# A minibinder on the strand edge and helices of a stress response protein

The starting design was a 71-residue minibinder that laid its third strand along a strand of the target, backbone to backbone, and rested its helix against the target's helices. That target was an Asp23/Gls24 family envelope stress response protein from Bacillota.

Target sequence: MAENKEYITQQENTGSILISEDVVASIATAAALETEGVSAMLSAAGGDLKPSRKMSAKGVVIEPEDDGLRITLYVMIRYGYVLAEVAGKVQKTVLAALQDMTGFTIRSVNVMIGGICFD

Starting design: NPLNGGARLKKKLEIREGSITLIIDVSAAGKSATVDLIAEWEDDRVSDERIELLERRAMRIARKLLERLAR

The two are predicted to dock like this:
């Protein structure tokens, strides 16, 4: 495993396609950041939230399971927004983006709020 | 073509015994991302058809990611 890069395997009839976890993380963060009320992703360099698994530099934890992916996002919410509403929109947008762009089965999208940004 | 609106796409293909690695760098609106896919085959044969299938899959992801970055 060169450079500690992780891949998610998608089986094909004559072989397999491996998609980098970084691709999945990039899709998830792009979708999250375009959601109104999301200020930023909580980077691996900061925050008090410590996931049980190595978090990517993009603030996304990807946990492949036998029947799909479990995605956890760590976001900062802009002051003045209802946290539950933003989290729900992030959840929906990220789920839709990952399914549309990769075709993976997504078991869950969990949104963790690391804090509020005052801009 | 939406990809010509200031977006950039750079492709690198690497062929090894029994596998193909395709890396596509996309950028738009000051943002960037990398699409990194590997295809592996049981018979270790690389063919134009198999390369085309991998490219089609990777380009679909890259195009859609580029669209989101441009938003």
């Amino acid at each position: 495993m060169a450079e500690n890069k992780e891949y998610i395997t998608q089986q094909e009839n004559t072989g397999s396609i491996l998609i980098s976890e970084d691709v999945v993380a990039s899709i998830a963060t792009a979708a999250a950041l375009e959601t109104e009320g999301v200020s930023a992703m909580l980077s691996a360099a900061g925050g008090d939230l410590k996931p049980s698994r190595k978090m990517s530099a993009k603030g996304v934890v990807i946990e492949p399971e036998d029947d799909g992916l479990r995605i956890t996002l760590y976001v900062m919410i802009r002051y003045g927004y209802v946290l539950a509403e933003v989290a729900g929109k992030v959840q929906k947008t990220v789920l839709a983006a990952l399914q549309d762009m990769t075709g993976f089965t997504i078991r869950s999208v969990n949104v963790m709020i690391g804090g509020i940004c005052f801009d | 073509n939406p990809l010509n609106g200031g977006a950039r796409l750079k492709k690198k293909l690497e062929i090894r015994e029994g596998s193909i690695t395709l890396i596509i760098d996309v950028s738009a609106a000051g943002k960037s991302a990398t699409v990194d896919l590997i295809a592996e085959w049981e018979d270790d044969r690389v063919s134009d058809e198999r390369i085309e299938l991998l490219e089609r899959r990777a380009m679909r992801i890259a195009r859609k990611l580029l669209e989101r970055l441009a938003r």

Each candidate carried one substitution in the parent sequence, meaning the best design up to that point. All structures and binding outcomes here were predicted by computation, and none was measured.

## Lys64 to Leu

On the binder's helix, Lys64 lay against the target's Asp100 and Met101, forming a salt bridge with the aspartate. With Leu in its place, the target was predicted to be engaged worse than by the parent sequence. No reliable pose emerged. Leucine is uncharged, so the missing salt bridge was a likely cause.

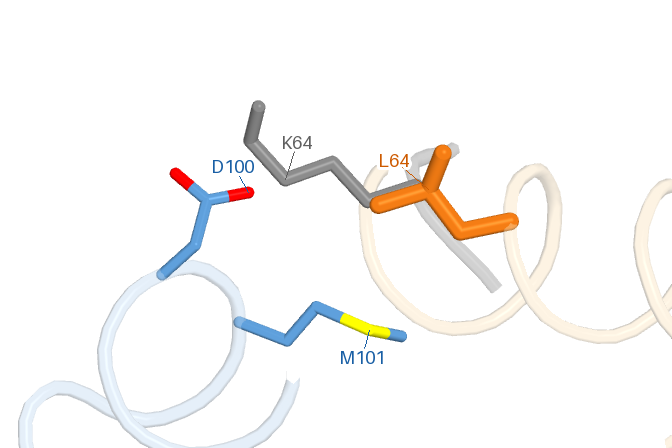
Lys64 to Leu, with the old side chain in gray, the new one in orange, and target Asp100 and Met101 in blue. These views use one predicted model apiece and draw its polar contacts as dashes; a bond that most other predictions lack is treated as absent in the text.

## Arg57 to Val

Arg57, on the same helix, formed a salt bridge with target Glu12 and hydrogen bonds to the target's Gln10 and Thr102 backbone. Substituting Val left a weaker predicted binder. The complex could not be modelled with confidence, plausibly because a short, nonpolar side chain can make none of those bonds.

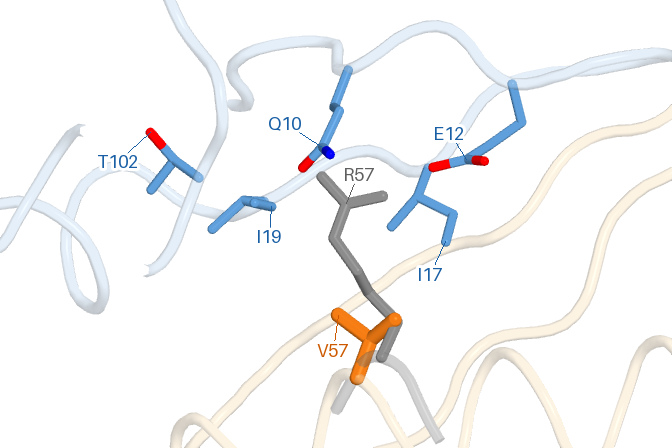
Arg57 to Val, near target Gln10, Glu12 and Thr102.

## Ile38 to Glu

In the binder's pairing strand, Ile38 rested on target Tyr7 and bonded through its backbone to target Leu18. Carrying Glu here, the candidate was expected to bind worse than its parent. Its placement was uncertain, but a charged side chain probably suited both the aromatic neighbour and the strand less well.

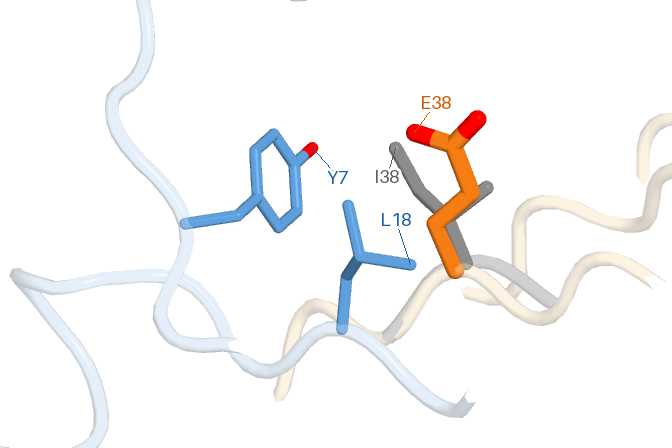
Ile38 to Glu, beside target Tyr7 and Leu18.

## Arg68 to Lys

Near the end of the binder's helix, Arg68 touched target Ala30 and Glu34 and paired with the glutamate's charge. With Lys in place, the modelled target was engaged about as well as before. Lysine kept the Ala30 contact and the salt bridge, suggesting that either positive residue served. The parent sequence stayed unchanged.

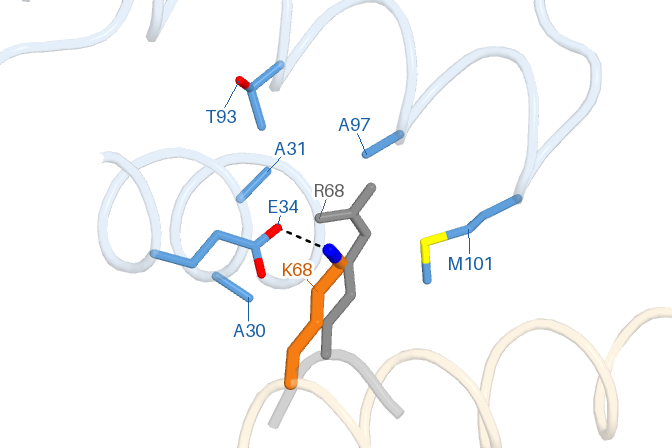
Arg68 to Lys, with target residues including Ala30 and Glu34.

## Leu69 to Phe

Next door on the helix, Leu69 made no lasting contact with the target. Changing it to Phe gave a stronger predicted binder, and the substitution was carried forward. The ring only grazed target Ala30, while binder Ile61 gained a contact with target Val23. The larger side chain may have helped by adjusting how the helix sat.

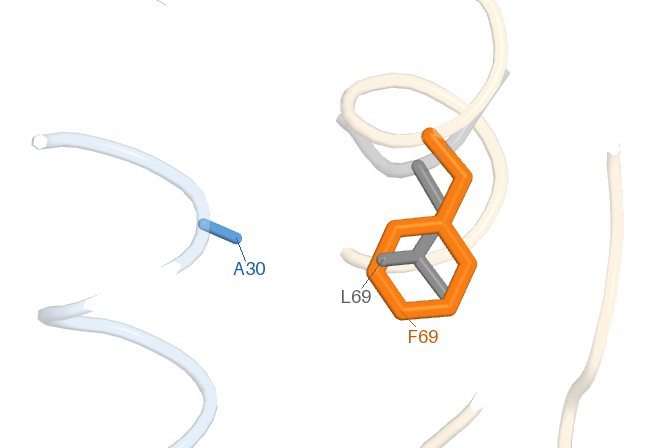
Leu69 to Phe, beside target Ala30.

## Ile20 to Ala

Ile20, in the binder's second strand, also had no consistent target contact. Carrying Ala there, the candidate was predicted to bind far better, and it became the parent sequence. Ala20 made no steady contact either, but binder Arg50 now formed a salt bridge with target Glu12, lay against target Gly15 and hydrogen-bonded to the backbone of target Ser16. The effect was presumably indirect, with a smaller side chain letting the binder's fold settle differently.

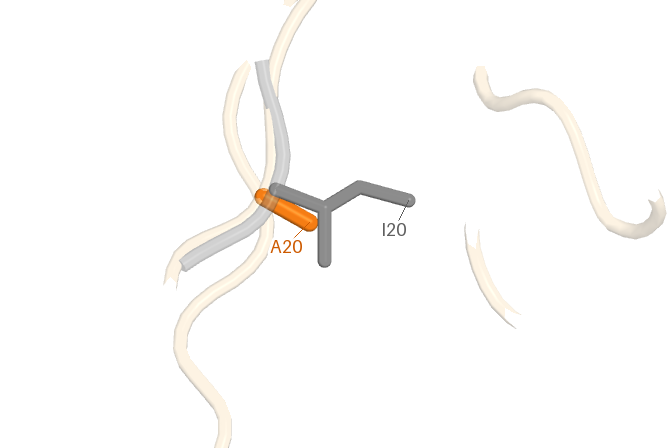
Ile20 to Ala, with no target residue near enough to show.

## Leu37 to Tyr

Leu37, on the pairing strand, sat against target Ile19. With Tyr in place, predicted engagement was far worse than the parent's. Tyrosine reached target Ile17 as well as Ile19, and binder Val35, Glu42 and Arg57 gained contacts, but Arg50 lost its hold. The bulky ring may have pushed the interface into a less favorable arrangement.

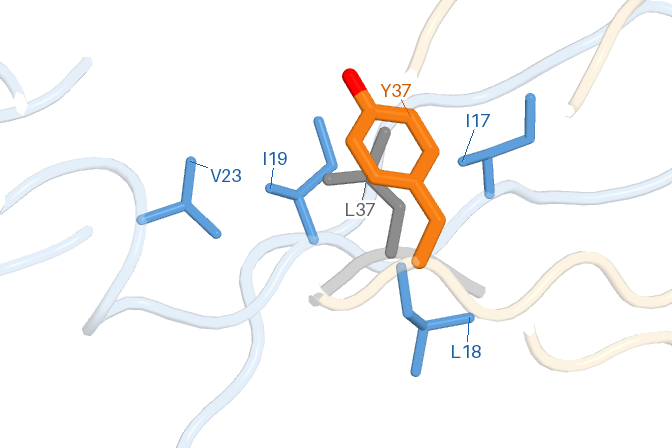
Leu37 to Tyr, among target Ile17, Leu18, Ile19 and Val23.

## Ile61 to Val

From the binder's helix, Ile61 pressed against target Val23 and Met101. Trimming it to Val left a far weaker binder in the prediction. Valine kept Met101 but touched target Ile27 instead of Val23, so this hydrophobic patch seemed to need isoleucine's extra reach.

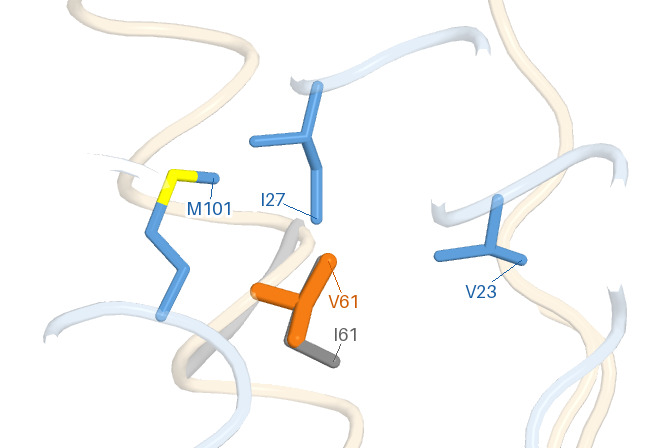
Ile61 to Val, facing target Val23, Ile27 and Met101.

## Ile38 to Leu

Back on the strand, Ile38 still met target Tyr7 and the backbone of target Leu18. Carrying its isomer Leu, the candidate was computed to bind far worse than its parent. Leucine preserved those contacts and added packing against Leu18, yet binder Arg50 came away from the target. Hydrophobicity alone was apparently not enough. Isoleucine branches close to the backbone, which favors strands, and that shape may have mattered.

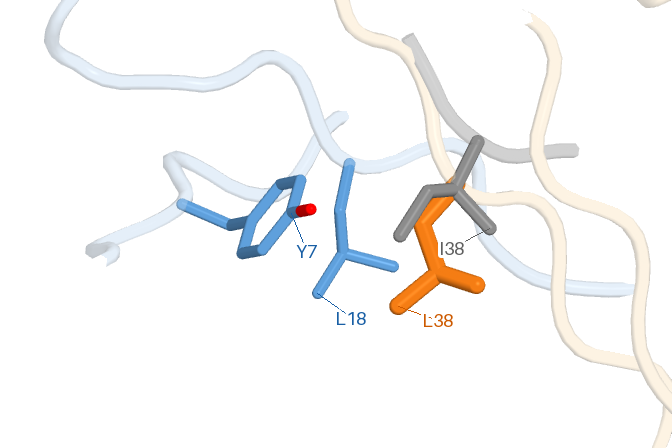
Ile38 to Leu, beside target Tyr7 and Leu18.

## Ile38 to Asn

Another candidate put a small polar residue, Asn, where Ile38 leaned on target Tyr7. With it in place, the target was predicted to be engaged far worse. The backbone bond to target Leu18 survived, but the Tyr7 packing and binder Arg50's contacts did not. Asparagine probably offered too little nonpolar surface and too little support for the strand.

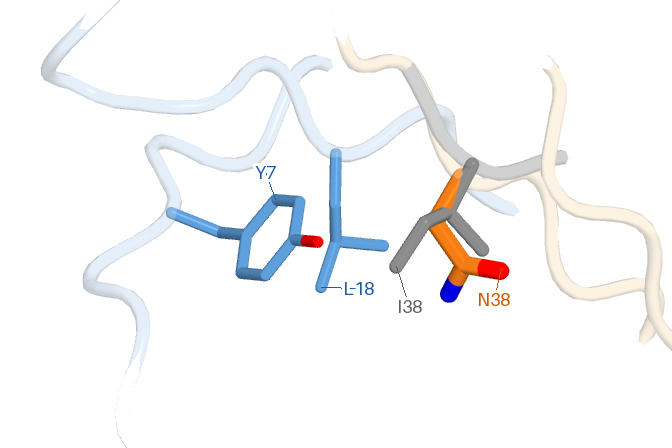
Ile38 to Asn, beside target Tyr7 and Leu18.

## Glu40 to Tyr

Further along that strand, Glu40 touched target Leu18 and held target Ser16 through both backbone pairing and a further hydrogen bond. Substituting Tyr left a weaker predicted binder. The pairing and Leu18 contact remained, but the extra bond went, as did binder Arg50's contacts. New contacts from binder Glu42 and Arg57 apparently could not compensate.

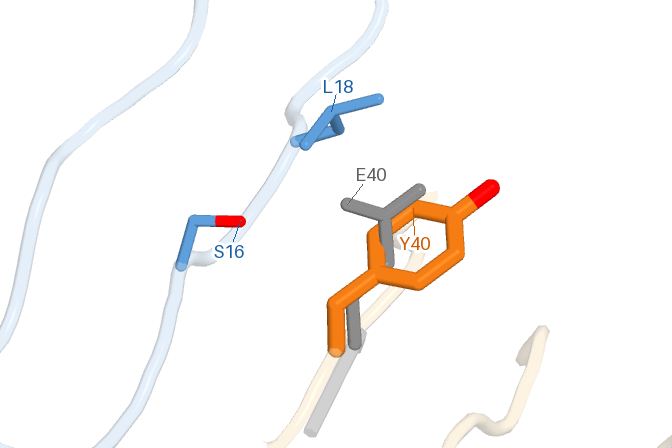
Glu40 to Tyr, near target Ser16 and Leu18.

## Leu53 to Asn

Leu53, on the binder's helix, lay against target Ile17. Carrying Asn, the candidate was expected to bind much like the parent sequence, which was retained. Asparagine traded that packing for a hydrogen bond to target Glu12, perhaps an even exchange. Binder Arg50 lost its contacts here too, so their loss did not always bring a penalty.

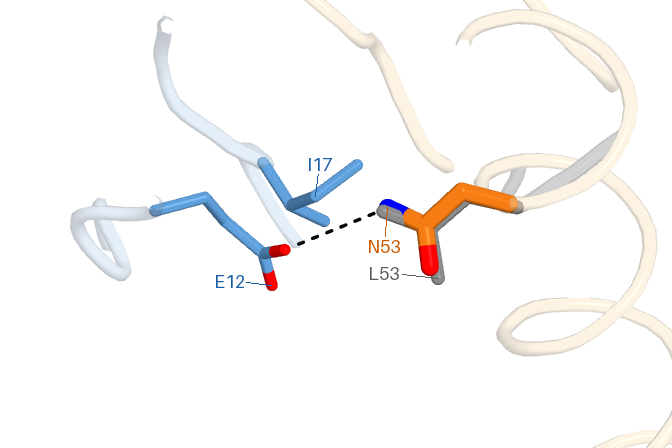
Leu53 to Asn, near target Glu12 and Ile17.

## Arg57 to Val, alongside Ala20 and Phe69

In this parent, Arg57 hydrogen-bonded to target Gln10 and paired with target Glu12. With Val in its place, computed engagement was far worse. As before, no dependable pose was found, suggesting that the binder still relied on arginine's long polar reach.

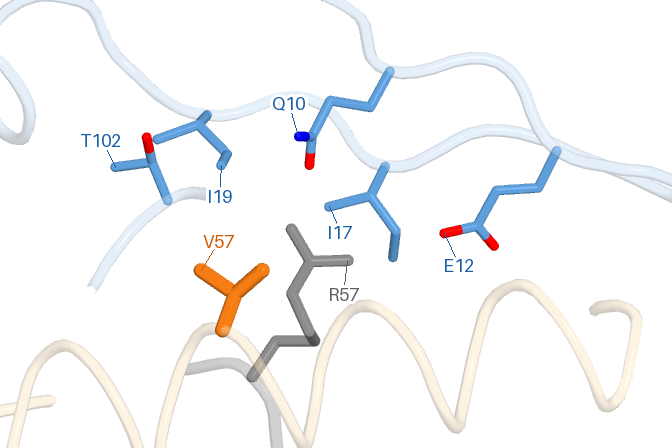
Arg57 to Val, with the variant overlaid on the earlier design's pose near target Gln10, Glu12 and Thr102.

## Ile38 to Lys

Ile38, the binder's strand residue resting on target Tyr7, was also changed to Lys. This left a weaker binder in the model. Lysine kept the backbone bond to target Leu18 but lost Tyr7, and binder Arg50 lost its salt bridge to target Glu12. That again fitted a preference for isoleucine's shape, although the local contacts did not explain why Lys cost less than Leu.

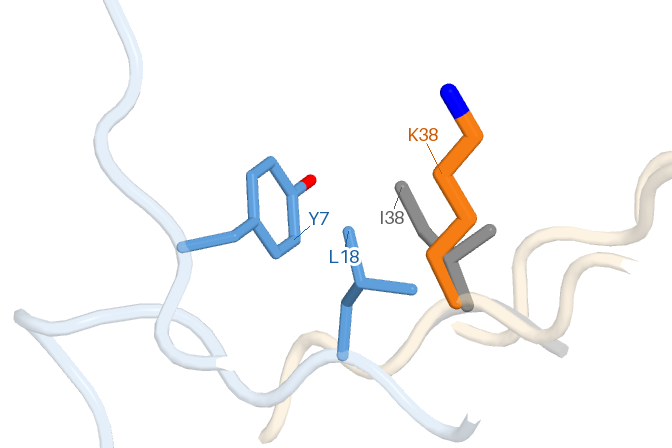
Ile38 to Lys, beside target Tyr7 and Leu18.

## Leu65 to Val

Leu65 extended from the binder's helix to target Ile27 and Met101. Carrying Val, the candidate was predicted to bind far worse than its parent. Valine only brushed those residues, and binder Arg50 disengaged while binder Glu42 picked up target Thr14. Valine was probably too short for the patch, and it is also less suited to a helix.

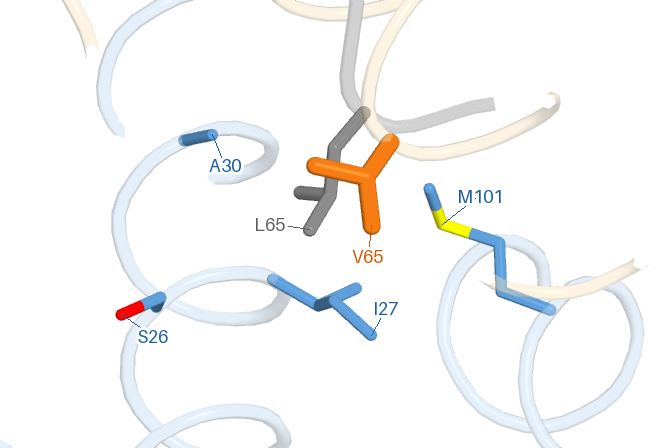
Leu65 to Val, facing target Ser26, Ile27, Ala30 and Met101.

## Asp44 to Pro

Asp44 sat in the loop between the binder's pairing strand and helix, with no persistent target contact. With Pro in place, the target was predicted to be engaged better, and this candidate became the parent sequence. Proline gained no contact that would explain the result. It restricts the backbone, so it may have steadied the loop.

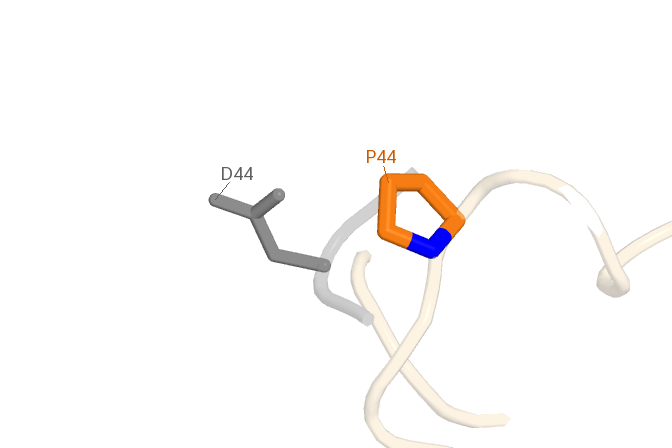
Asp44 to Pro, with the old binder overlaid on the new pose and no target residue near enough to show.

## Arg68 to Ala

In this parent, Arg68 on the helix met the target through its salt bridge to Glu34. Cutting it back to Ala left a weaker predicted binder, so arginine stayed. Alanine scarcely reached target Ala30 and Glu34. Binder Lys64 and Leu65 lost packing on target Asp100 and Met101 respectively, though binder Ile61 gained target Ile27. Since Lys had been tolerated, the missing charge was the likely cause.

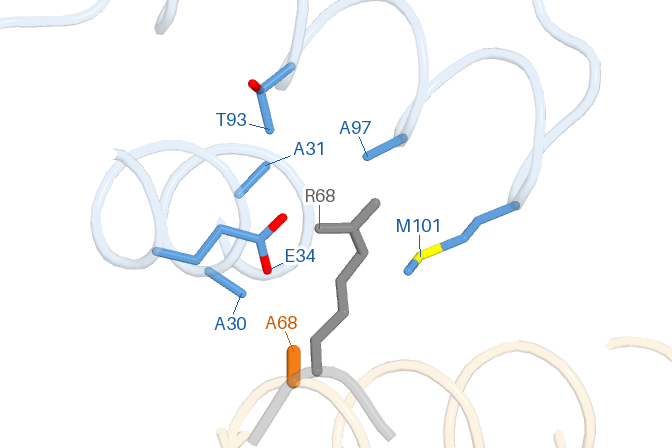
Arg68 to Ala, with target residues including Ala30, Glu34 and Met101.

## Arg57 to Tyr

Arg57 still linked the binder's helix to target Gln10 and Glu12. Carrying Tyr, the candidate was expected to bind far worse than its parent. The binder shifted, and tyrosine found no stable partner. Binder Leu53 left target Ile17, and binder Ile61 left target Val23 and Met101. A large polar ring apparently could not replace arginine's charge and flexibility.

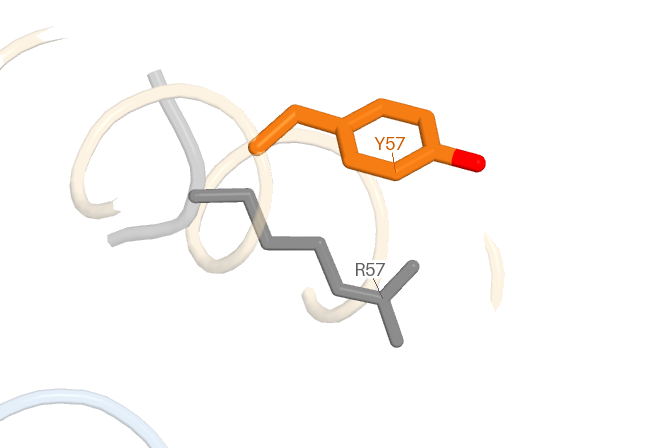
Arg57 to Tyr, with the old binder overlaid on the new pose and no target residue near enough to show.

## Ile20 to Ala, Asp44 to Pro and Leu69 to Phe together

The best design carried these three substitutions. It was predicted to bind far better than the starting design, and its interface was modelled with confidence.

Final design: NPLNGGARLKKKLEIREGSATLIIDVSAAGKSATVDLIAEWEDPRVSDERIELLERRAMRIARKLLERFAR

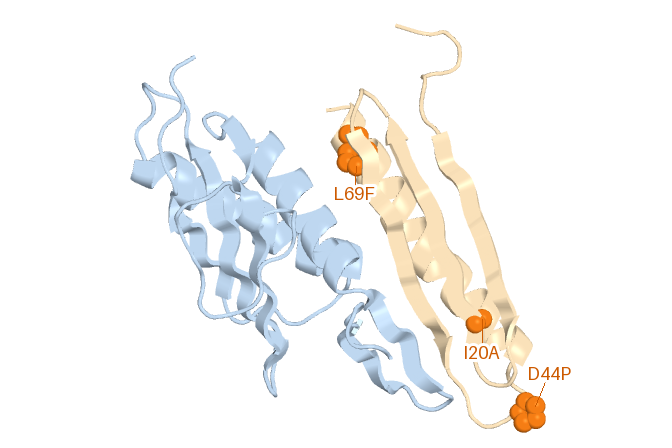
The final complex, with the target in pale blue, the binder in pale orange, and the side chains that differ from the start as orange spheres.

So what did this target want? The predictions favored a binder strand whose Asp36, Ile38 and Glu40 paired with the target backbone at Ser20, Leu18 and Ser16. Binder position 38 preferred isoleucine to every alternative tried, even leucine, and tyrosine was disfavored at 37 and 40.

On the binder's helix, they favored full-sized hydrophobic residues, Ile61 and Leu65, against target Val23, Ile27 and Met101. Around that patch they favored positive charges: Arg57 for target Glu12, Lys64 for target Asp100, and Arg or Lys at 68 for target Glu34. Binder Arg50 also reached target Glu12 in the best design, while position 53 accepted Leu or Asn. The changes to avoid were shortening 61 or 65 and removing the charge at 57, 64 or 68.

Finally, the predictions favored a small Ala20, a rigid Pro44 and an aromatic Phe69 in the binder. These touched the target little or not at all, and probably helped by positioning the residues that did.